User: The target is the crossover junction endodeoxyribonuclease RuvC from Wigglesworthia glossinidia brevipalpis: MSIIIGIDPGSYVTGYGIIKSEKNTLKHIKSGSIFLKKHDFKKRLKIIYICIKNIINKFKPKYFVIEQIFFSKNPSSVLKLGQASCAATLAAINLDILIFEYASKKIKKILVGDGKAKKLQVKNKVCSILNLSKSIGIDTSDALAVAITHHYLINNKDKIF

The starting design is an 86-residue minibinder: NVEALEKRIAELAAQLSPDSREDIENQASFLAEIRAQGDNMDPDELDSIKWQIELLAKDSEEKSKDDALYKQAYEAIAALAKELMQ

Structure prediction before any mutation:
Amino acid sequence: MSIIIGIDPGSYVTGYGIIKSEKNTLKHIKSGSIFLKKHDFKKRLKIIYICIKNIINKFKPKYFVIEQIFFSKNPSSVLKLGQASCAATLAAINLDILIFEYASKKIKKILVGDGKAKKLQVKNKVCSILNLSKSIGIDTSDALAVAITHHYLINNKDKIF
Amino acid sequence: NVEALEKRIAELAAQLSPDSREDIENQASFLAEIRAQGDNMDPDELDSIKWQIELLAKDSEEKSKDDALYKQAYEAIAALAKELMQ
């Protein structure tokens, strides 16, 4: 029985999702988004760090899982995303937390069965698995998707029932 | 009680150093957006914003003497967020 926190890093919005993982079941604990748009970039990194640190201290997850950054044609955006990812990961650095990183294509393949799945397909699958309203934000559902992916990988499951 | 909290936040922010004031003003700007959205605000987004402010307010306790005023300002912001979300 393990608590997993999933992170969808972003410089404008960072998502987090916390689930309870057991061999045959998983349950939603808490999820949401950290809104960063109104702050300058150095403040955004500080806010990510503080929020994730305090979430970790509250829920004491065994696993911290983060979505691997996607390299795009805009180097400035990639660098800022990498810094946001680093701030979240630094908040998780701890002797008792195991840190993992998953590519978007792998998350999509495990959850939907198609590495090229659209974000709405992933969101619908997340909401179905966790019995959540489809009103959740896309960044929240992406963070939950990372956590669910890890649940299936540690329990040797490739499909959702 | 919303107007009283907004006035107190402004009074506390005015006593802070420029960097601390800017941070408080940015958090107040989040709350102004919540207020402007009214009944159209997504409940999950509202919960996320409230939680974010509470997490930030908790951390402010680890700072210097100027931080006593900063902590009071964050507590007033957290109280305002609670009022807006009821």
């Amino acid at each position: 029985m393990s608590i997993i926190i999933g992170i969808d890093p972003g410089s404008y919005v960072t998502g987090y999702g916390i689930i309870k993982s057991e061999k045959n079941t998983l349950k939603h604990i808490k999820s949401g988004s950290i809104f960063l748009k109104k702050h300058d970039f150095k403040k955004r990194l500080k806010i990510i760090y503080i929020c994730i640190k305090n979430i970790i201290n509250k829920f004491k997850p065994k696993y911290f899982v983060i979505e691997q950054i996607f390299f795009s044609k805009n180097p400035s955006s990639v660098l800022k995303l990498g810094q946001a990812s680093c701030a979240a990961t630094l908040a998780a650095i701890n002797l008792d937390i195991l840190i993992f990183e998953y590519a978007s294509k792998k998350i999509k393949k495990i959850l939907v069965g198609d590495g090229k799945a659209k974000k709405l397909q992933v969101k619908n699958k997340v909401c179905s698995i966790l019995n959540l309203s489809k009103s959740i934000g896309i960044d929240t559902s992406d963070a939950l998707a990372v956590a669910i992916t890890h649940h299936y990988l540690i329990n040797n499951k490739d499909k959702i029932f | 009680n919303v107007e009283a909290l907004e006035k107190r936040i402004a009074e506390l922010a005015a006593q802070l150093s420029p960097d601390s004031r800017e941070d408080i003003e940015n958090q107040a700007s989040f709350l102004a957006e919540i207020r402007a959205q009214g009944d159209n605000m997504d409940p999950d987004e509202l919960d996320s914003i409230k939680w974010q402010i509470e997490l930030l307010a908790k951390d402010s306790e680890e700072k210097s003497k100027d931080d006593a005023l900063y902590k009071q300002a964050y507590e007033a912001i957290a109280a305002l967020a609670k009022e807006l979300m009821q």

Where do they meet?

Model: The binder's second helix faces a target loop bearing Lys38 and His39. Its third lies along the target strand from Lys30 to Phe35 and the helix bearing Ile47, Ile50, Cys51 and Asn54. All structures and binding effects here are computed, not measured.

User: Each step mutates the best binder so far, the parent. With Glu33 to Asp, Asp44 to Lys, Glu45 to Val and Gln52 to Arg, would it hold on more firmly?

Model: No, less firmly, by prediction. In the parent, Glu33 forms a salt bridge with target Lys38, Asp44 hydrogen-bonds to Ser135 and the Ile136 backbone, Glu45 rests on Phe35, and Gln52 hydrogen-bonds to the Phe35 backbone. The variant has no reliable pose. Added positive charge may suit this lysine-rich site poorly, but no single mutation can be blamed.

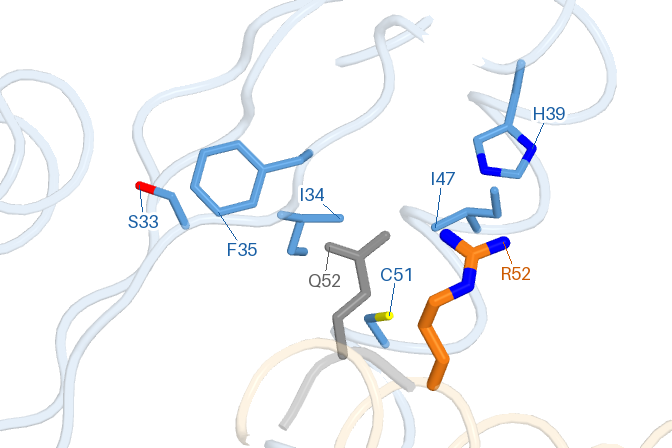
Gln52 to Arg, overlaid on the parent's pose near target Ile34 and Phe35, with the old side chain gray, the new one orange and target residues blue. In every panel, a dashed line is a polar contact in that particular model; the discussion ignores those that don't recur across predictions.

User: Ile49 to Val with Gln52 to Met would impair recognition. True?

Model: True, recognition is predicted to suffer. Binder Ile49 touches target Phe35, and Gln52 lies against Ile34. The new contacts are uncertain, but valine is shorter, and methionine lacks the amide that hydrogen-bonds to backbone. Either change could matter.

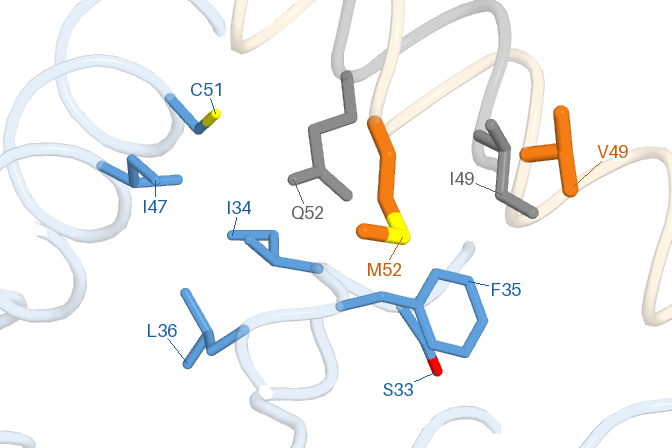
Gln52 to Met and Ile49 to Val, overlaid on the parent's pose near target Ile34 and Phe35.

User: How does Glu33 to Arg with Ile49 to Ala stack up against the parent?

Model: Roughly level in predicted binding, so the parent stays. Arginine cannot keep the salt bridge to target Lys38, and alanine offers Phe35 little surface, so the old contacts don't explain the tie. They may be dispensable, though this variant's pose is uncertain.

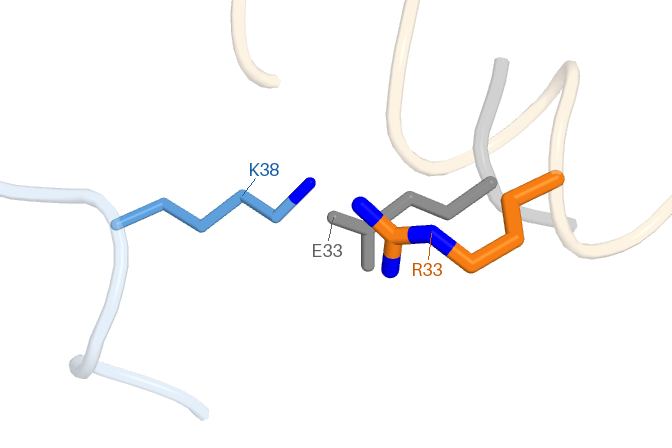
Glu33 to Arg, with target Lys38.

User: Would Leu56 to Asp give a firmer hold?

Model: No, a weaker one is predicted. Leucine sits against target Ile47, Ile50 and Cys51, a nonpolar patch. No dependable pose emerges for aspartate, which would probably have to shed water there without a compensating partner.

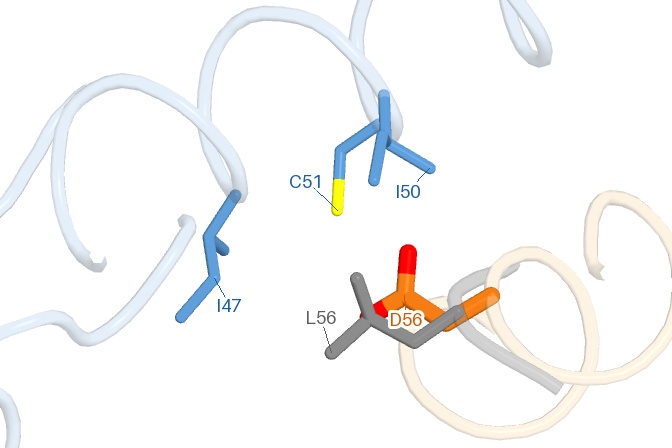
Leu56 to Asp, overlaid on the parent's pose beside target Ile47, Ile50 and Cys51.

User: Leu55 to His would harm recognition. True?

Model: True, according to the prediction. This leucine nestles against target Cys51, Asn54 and Ile55, and its backbone hydrogen-bonds to Asn54. Histidine's placement is unresolved, but a flat, polar ring plausibly fits that surface less well.

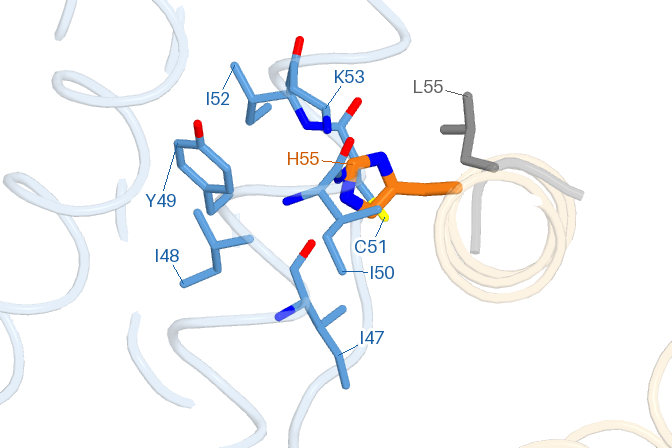
Leu55 to His, overlaid on the parent's pose near target Ile50, Cys51 and Lys53.

User: How does Gln52 to Ile compare with the parent?

Model: Behind it in predicted binding. Isoleucine might seem a natural neighbor for target Ile34, but its side chain cannot reproduce glutamine's hydrogen bond to the Phe35 backbone. The variant cannot be placed confidently, yet this lone mutation suggests that the amide matters.

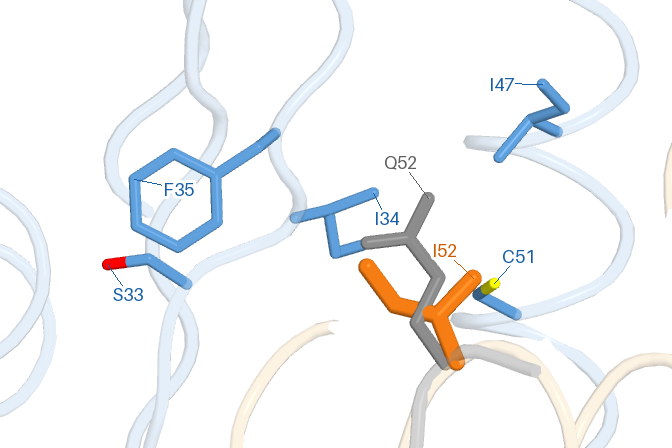
Gln52 to Ile, with target Ser33, Ile34 and Phe35.

User: Would Glu33 to Arg with Glu62 to Lys tighten the hold?

Model: No, it is expected to loosen, and the pose is uncertain. Binder Glu33 pairs with target Lys38, while Glu62 has no steady contact. The same arginine appeared in a level variant, so the second charge reversal may tip the balance near a positive surface, though neither mutation is isolated.

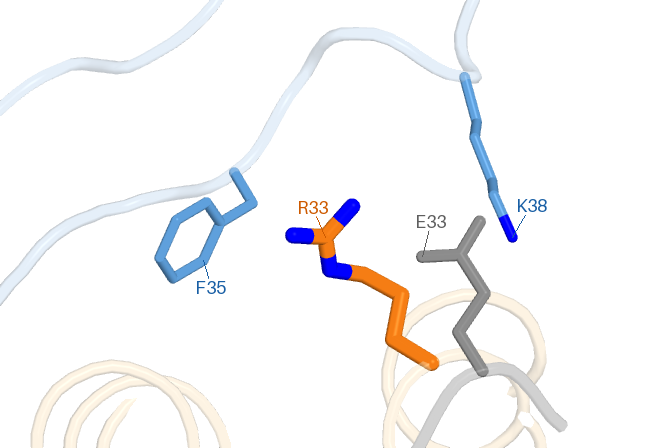
Glu33 to Arg, with target Phe35 and Lys38.

User: Ser29 to Leu would impair recognition. True?

Model: True, in the model. The small serine touches target Lys38 and hydrogen-bonds to it. Leucine has no hydroxyl and may crowd the loop, although there is no trustworthy pose to confirm that.

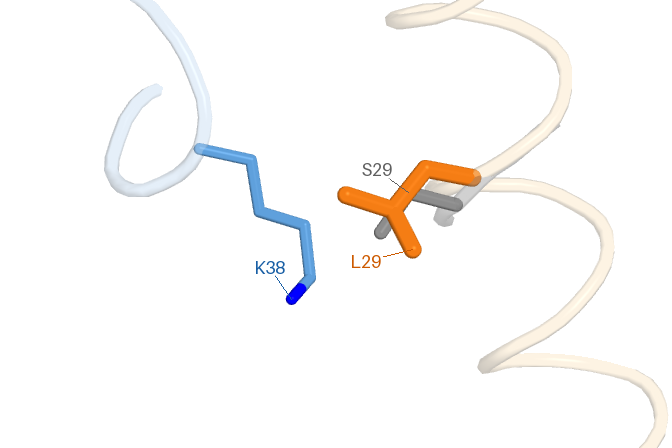
Ser29 to Leu, overlaid on the parent's pose beside target Lys38.

User: Where does Ser48 to Asn with Leu56 to Tyr stand?

Model: Behind the parent, as computed. Binder Ser48 hydrogen-bonds to the target's Ser33 backbone and touches Phe35, while Leu56 covers the nonpolar patch. Both replacements are larger and might fit poorly, but without a reliable pose the cause stays open.

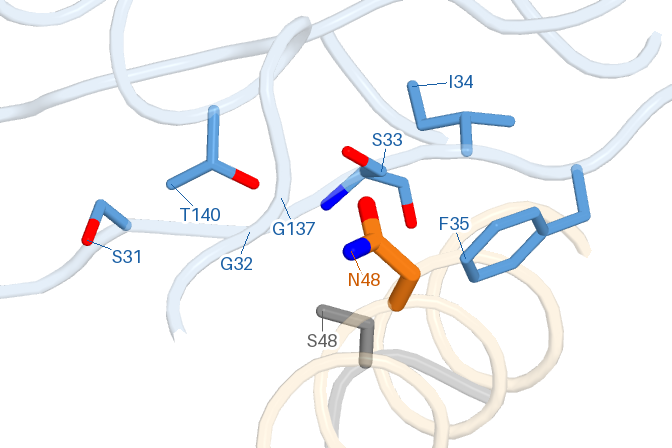
Ser48 to Asn, overlaid on the parent's pose near target Gly32, Ser33 and Phe35.

User: With Asn26 to Ile and Phe30 to Tyr, would the binder hold more firmly?

Model: Yes, far more firmly by prediction, and this becomes the parent. Asn26 touched only target His39, whereas isoleucine also reaches Lys43 and Ile47. Phe30 lay against Phe35, Lys38 and His39. Tyrosine lies against His39 and Ile47, and hydrogen-bonds to His39 and the Phe35 backbone.

Nearby, binder Glu22 and Asp23 gain salt bridges to target Lys46, and Glu22 touches Lys43, while Glu33 stops packing against Lys38. Wider nonpolar contact and an anchoring hydroxyl probably seat the second helix better, but the two mutations share the credit.

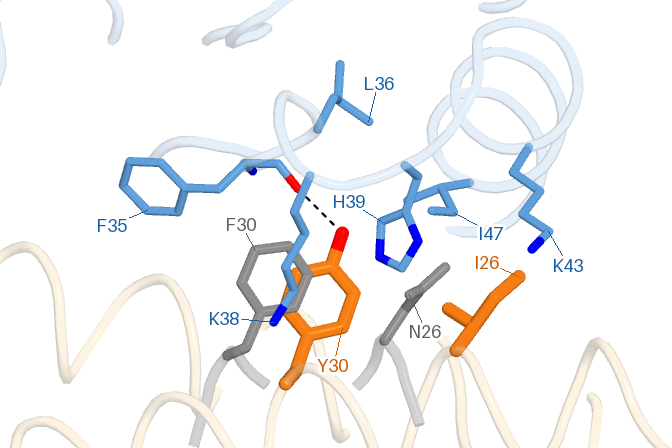
Phe30 to Tyr and Asn26 to Ile, with target Phe35, His39, Lys43 and Ile47.

User: Trp51 to Phe would impair recognition. True?

Model: Not true; predicted recognition improves, and this is the new parent. Tryptophan hydrogen-bonded to target Tyr16 and leaned on Tyr16, Lys30 and Lys58. Phenylalanine gives up the bond, keeps that packing and adds Ile55 and Phe59. Binder Glu54 also gains a salt bridge to target Lys58. The smaller ring seems to settle better among the nonpolar groups.

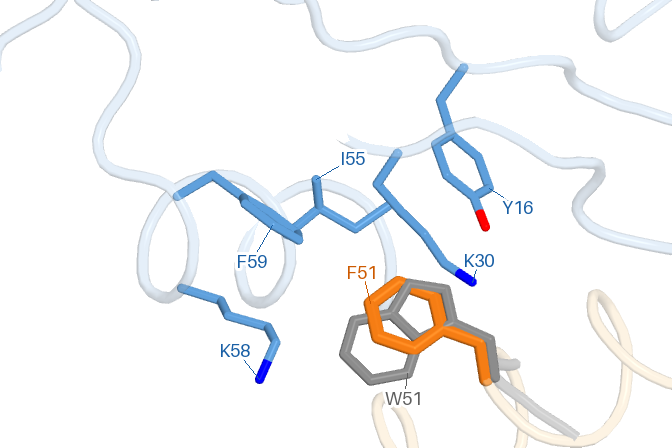
Trp51 to Phe, with target Tyr16, Lys30, Ile55, Lys58 and Phe59.

User: How does Ser48 to Asp stack up?

Model: Roughly level in the prediction, so it is not kept. Aspartate preserves the hydrogen bond to the target's Ser33 backbone and the contact with Phe35, and rests on Gly32 instead of Ser33. Binder Asp47 loses its salt bridge to target Lys30, and binder Phe51 leaves Phe59. These changes may roughly cancel.

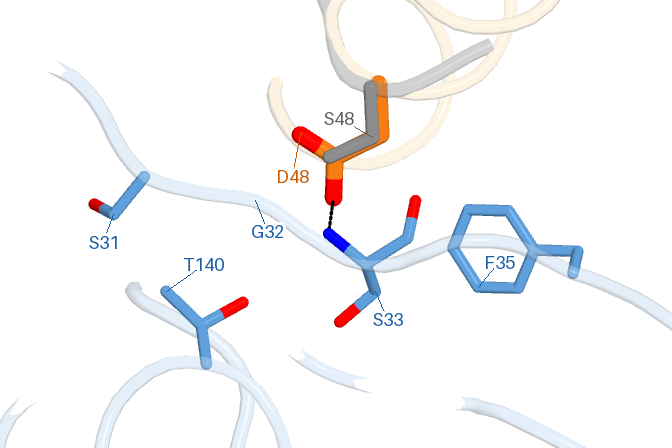
Ser48 to Asp, with target Gly32, Ser33 and Phe35.

User: Would Ile26 to Asn, Asp44 to Pro, Leu55 to Met and Leu56 to Gln strengthen the hold?

Model: No, it is predicted to be far weaker, with no credible pose. The mutations remove the isoleucine facing target His39, Lys43 and Ile47, the aspartate bonded to Ser135, and both leucines around Cys51. Lost nonpolar packing is a likely cause, and proline may disturb the third helix, but their shares are unknown.

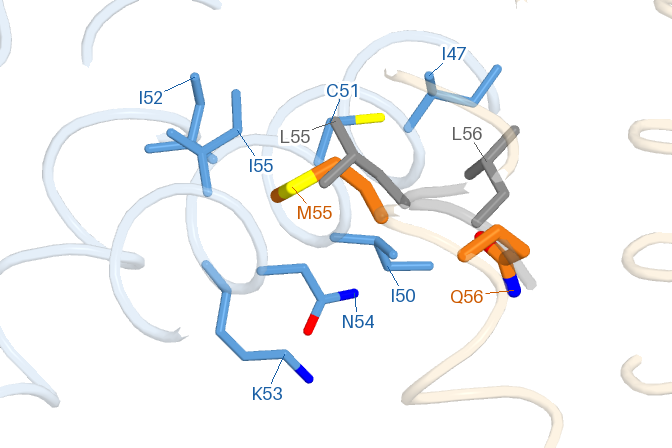
Leu55 to Met and Leu56 to Gln, overlaid on the parent's pose near target Ile50, Cys51, Asn54 and Ile55.

User: Gln52 to Glu with Asp59 to Lys would harm recognition. True?

Model: True, and the predicted loss is large. Glutamate has glutamine's shape but cannot donate a hydrogen bond to the target's Phe35 backbone. Binder Asp59 touches target Ile50, pairs with Lys53 and hydrogen-bonds to Asn54, so lysine there would face a like charge. Either could be responsible, and the variant's pose is unresolved.

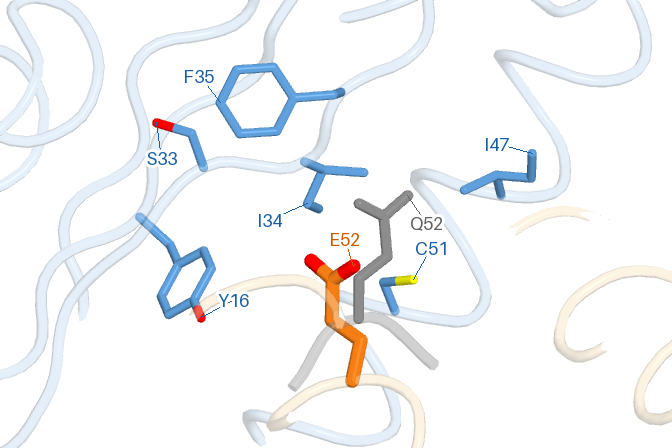
Gln52 to Glu, with target Ser33, Ile34 and Phe35.

User: How does the combination of Gln27 to Ile, Ser48 to Asp, Ile49 to Thr and Ala76 to Val compare?

Model: Ahead in predicted binding, and all four mutations carry forward. Asp48 again bonds to the target's Ser33 backbone and touches Gly32 and Phe35. Thr49 only grazes Phe35, where isoleucine packed, and binder positions 27 and 76 make no steady target contact before or after. Salt bridges from binder Asp19 to target Lys46 and binder Asp47 to target Lys30 disappear. The contacts don't explain the gain. Since Asp48 alone was level, the other mutations probably contribute, perhaps through the binder's own fold.

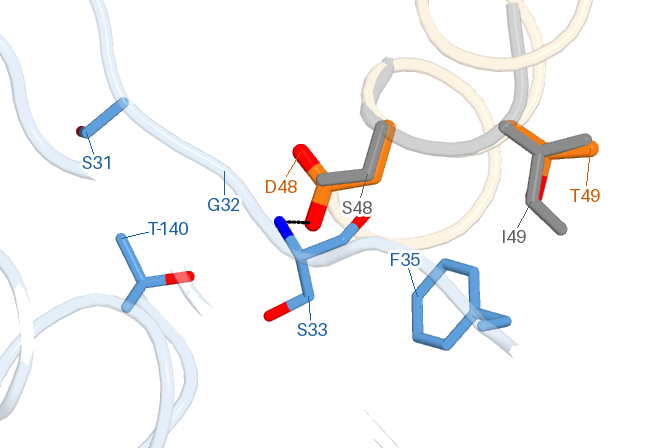
Ser48 to Asp and Ile49 to Thr, with target Gly32, Ser33 and Phe35.

User: Would Ala68 to Pro make the hold firmer?

Model: No, the modelled hold is about as firm as before, and the parent stays. This position in the binder's fourth helix has no steady target contact with either side chain, which fits the unchanged result.

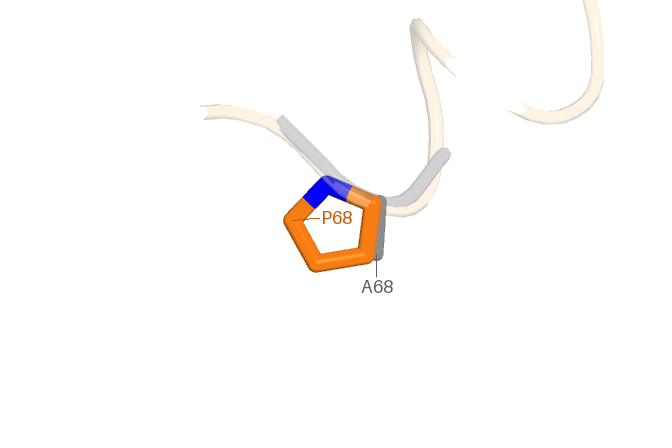
Ala68 to Pro, with no target residue close enough to be drawn.

User: Which design is best overall?

Model: The current parent, with this sequence: NVEALEKRIAELAAQLSPDSREDIEIIASYLAEIRAQGDNMDPDELDDTKFQIELLAKDSEEKSKDDALYKQAYEVIAALAKELMQ

It carries Asn26 to Ile, Gln27 to Ile, Phe30 to Tyr, Ser48 to Asp, Ile49 to Thr, Trp51 to Phe and Ala76 to Val. Its predicted binding is far better than the starting design's, and its interface is modelled with confidence.

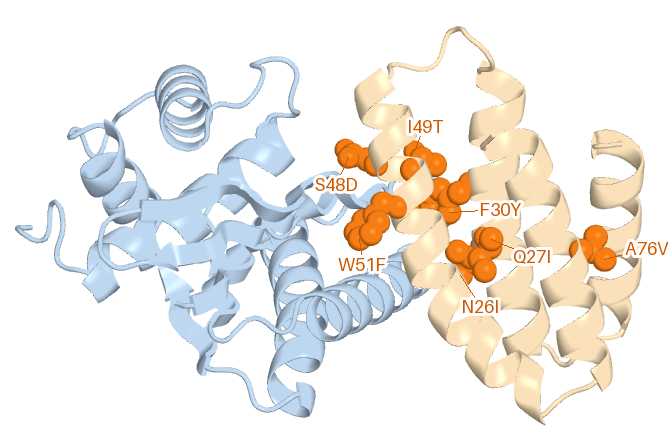
The final complex, with the target pale blue, the binder pale orange and side chains that differ from the start as orange spheres.

User: So what does this target want from a binder?

Model: The predictions favor nonpolar packing anchored by hydrogen bonds to the target's backbone. On the binder's second helix, that means Ile26 with Tyr30, covering target His39 and Ile47 and bonding to Phe35, plus a small polar residue at 29. On the third, they favor phenylalanine over tryptophan at 51, glutamine at 52 for the Phe35 backbone, and leucines at 55 and 56 around target Cys51. Position 48 accepts serine or aspartate, while 49 appears tolerant.

Around the edge, binder Glu22, Asp23 and Asp59 complement target Lys46 and Lys53, though their individual worth is untested. The predictions argue against polar replacements for the two leucines, losing the amide at 52 or placing leucine at 29, and more tentatively against accumulating positive charge opposite this lysine-rich surface.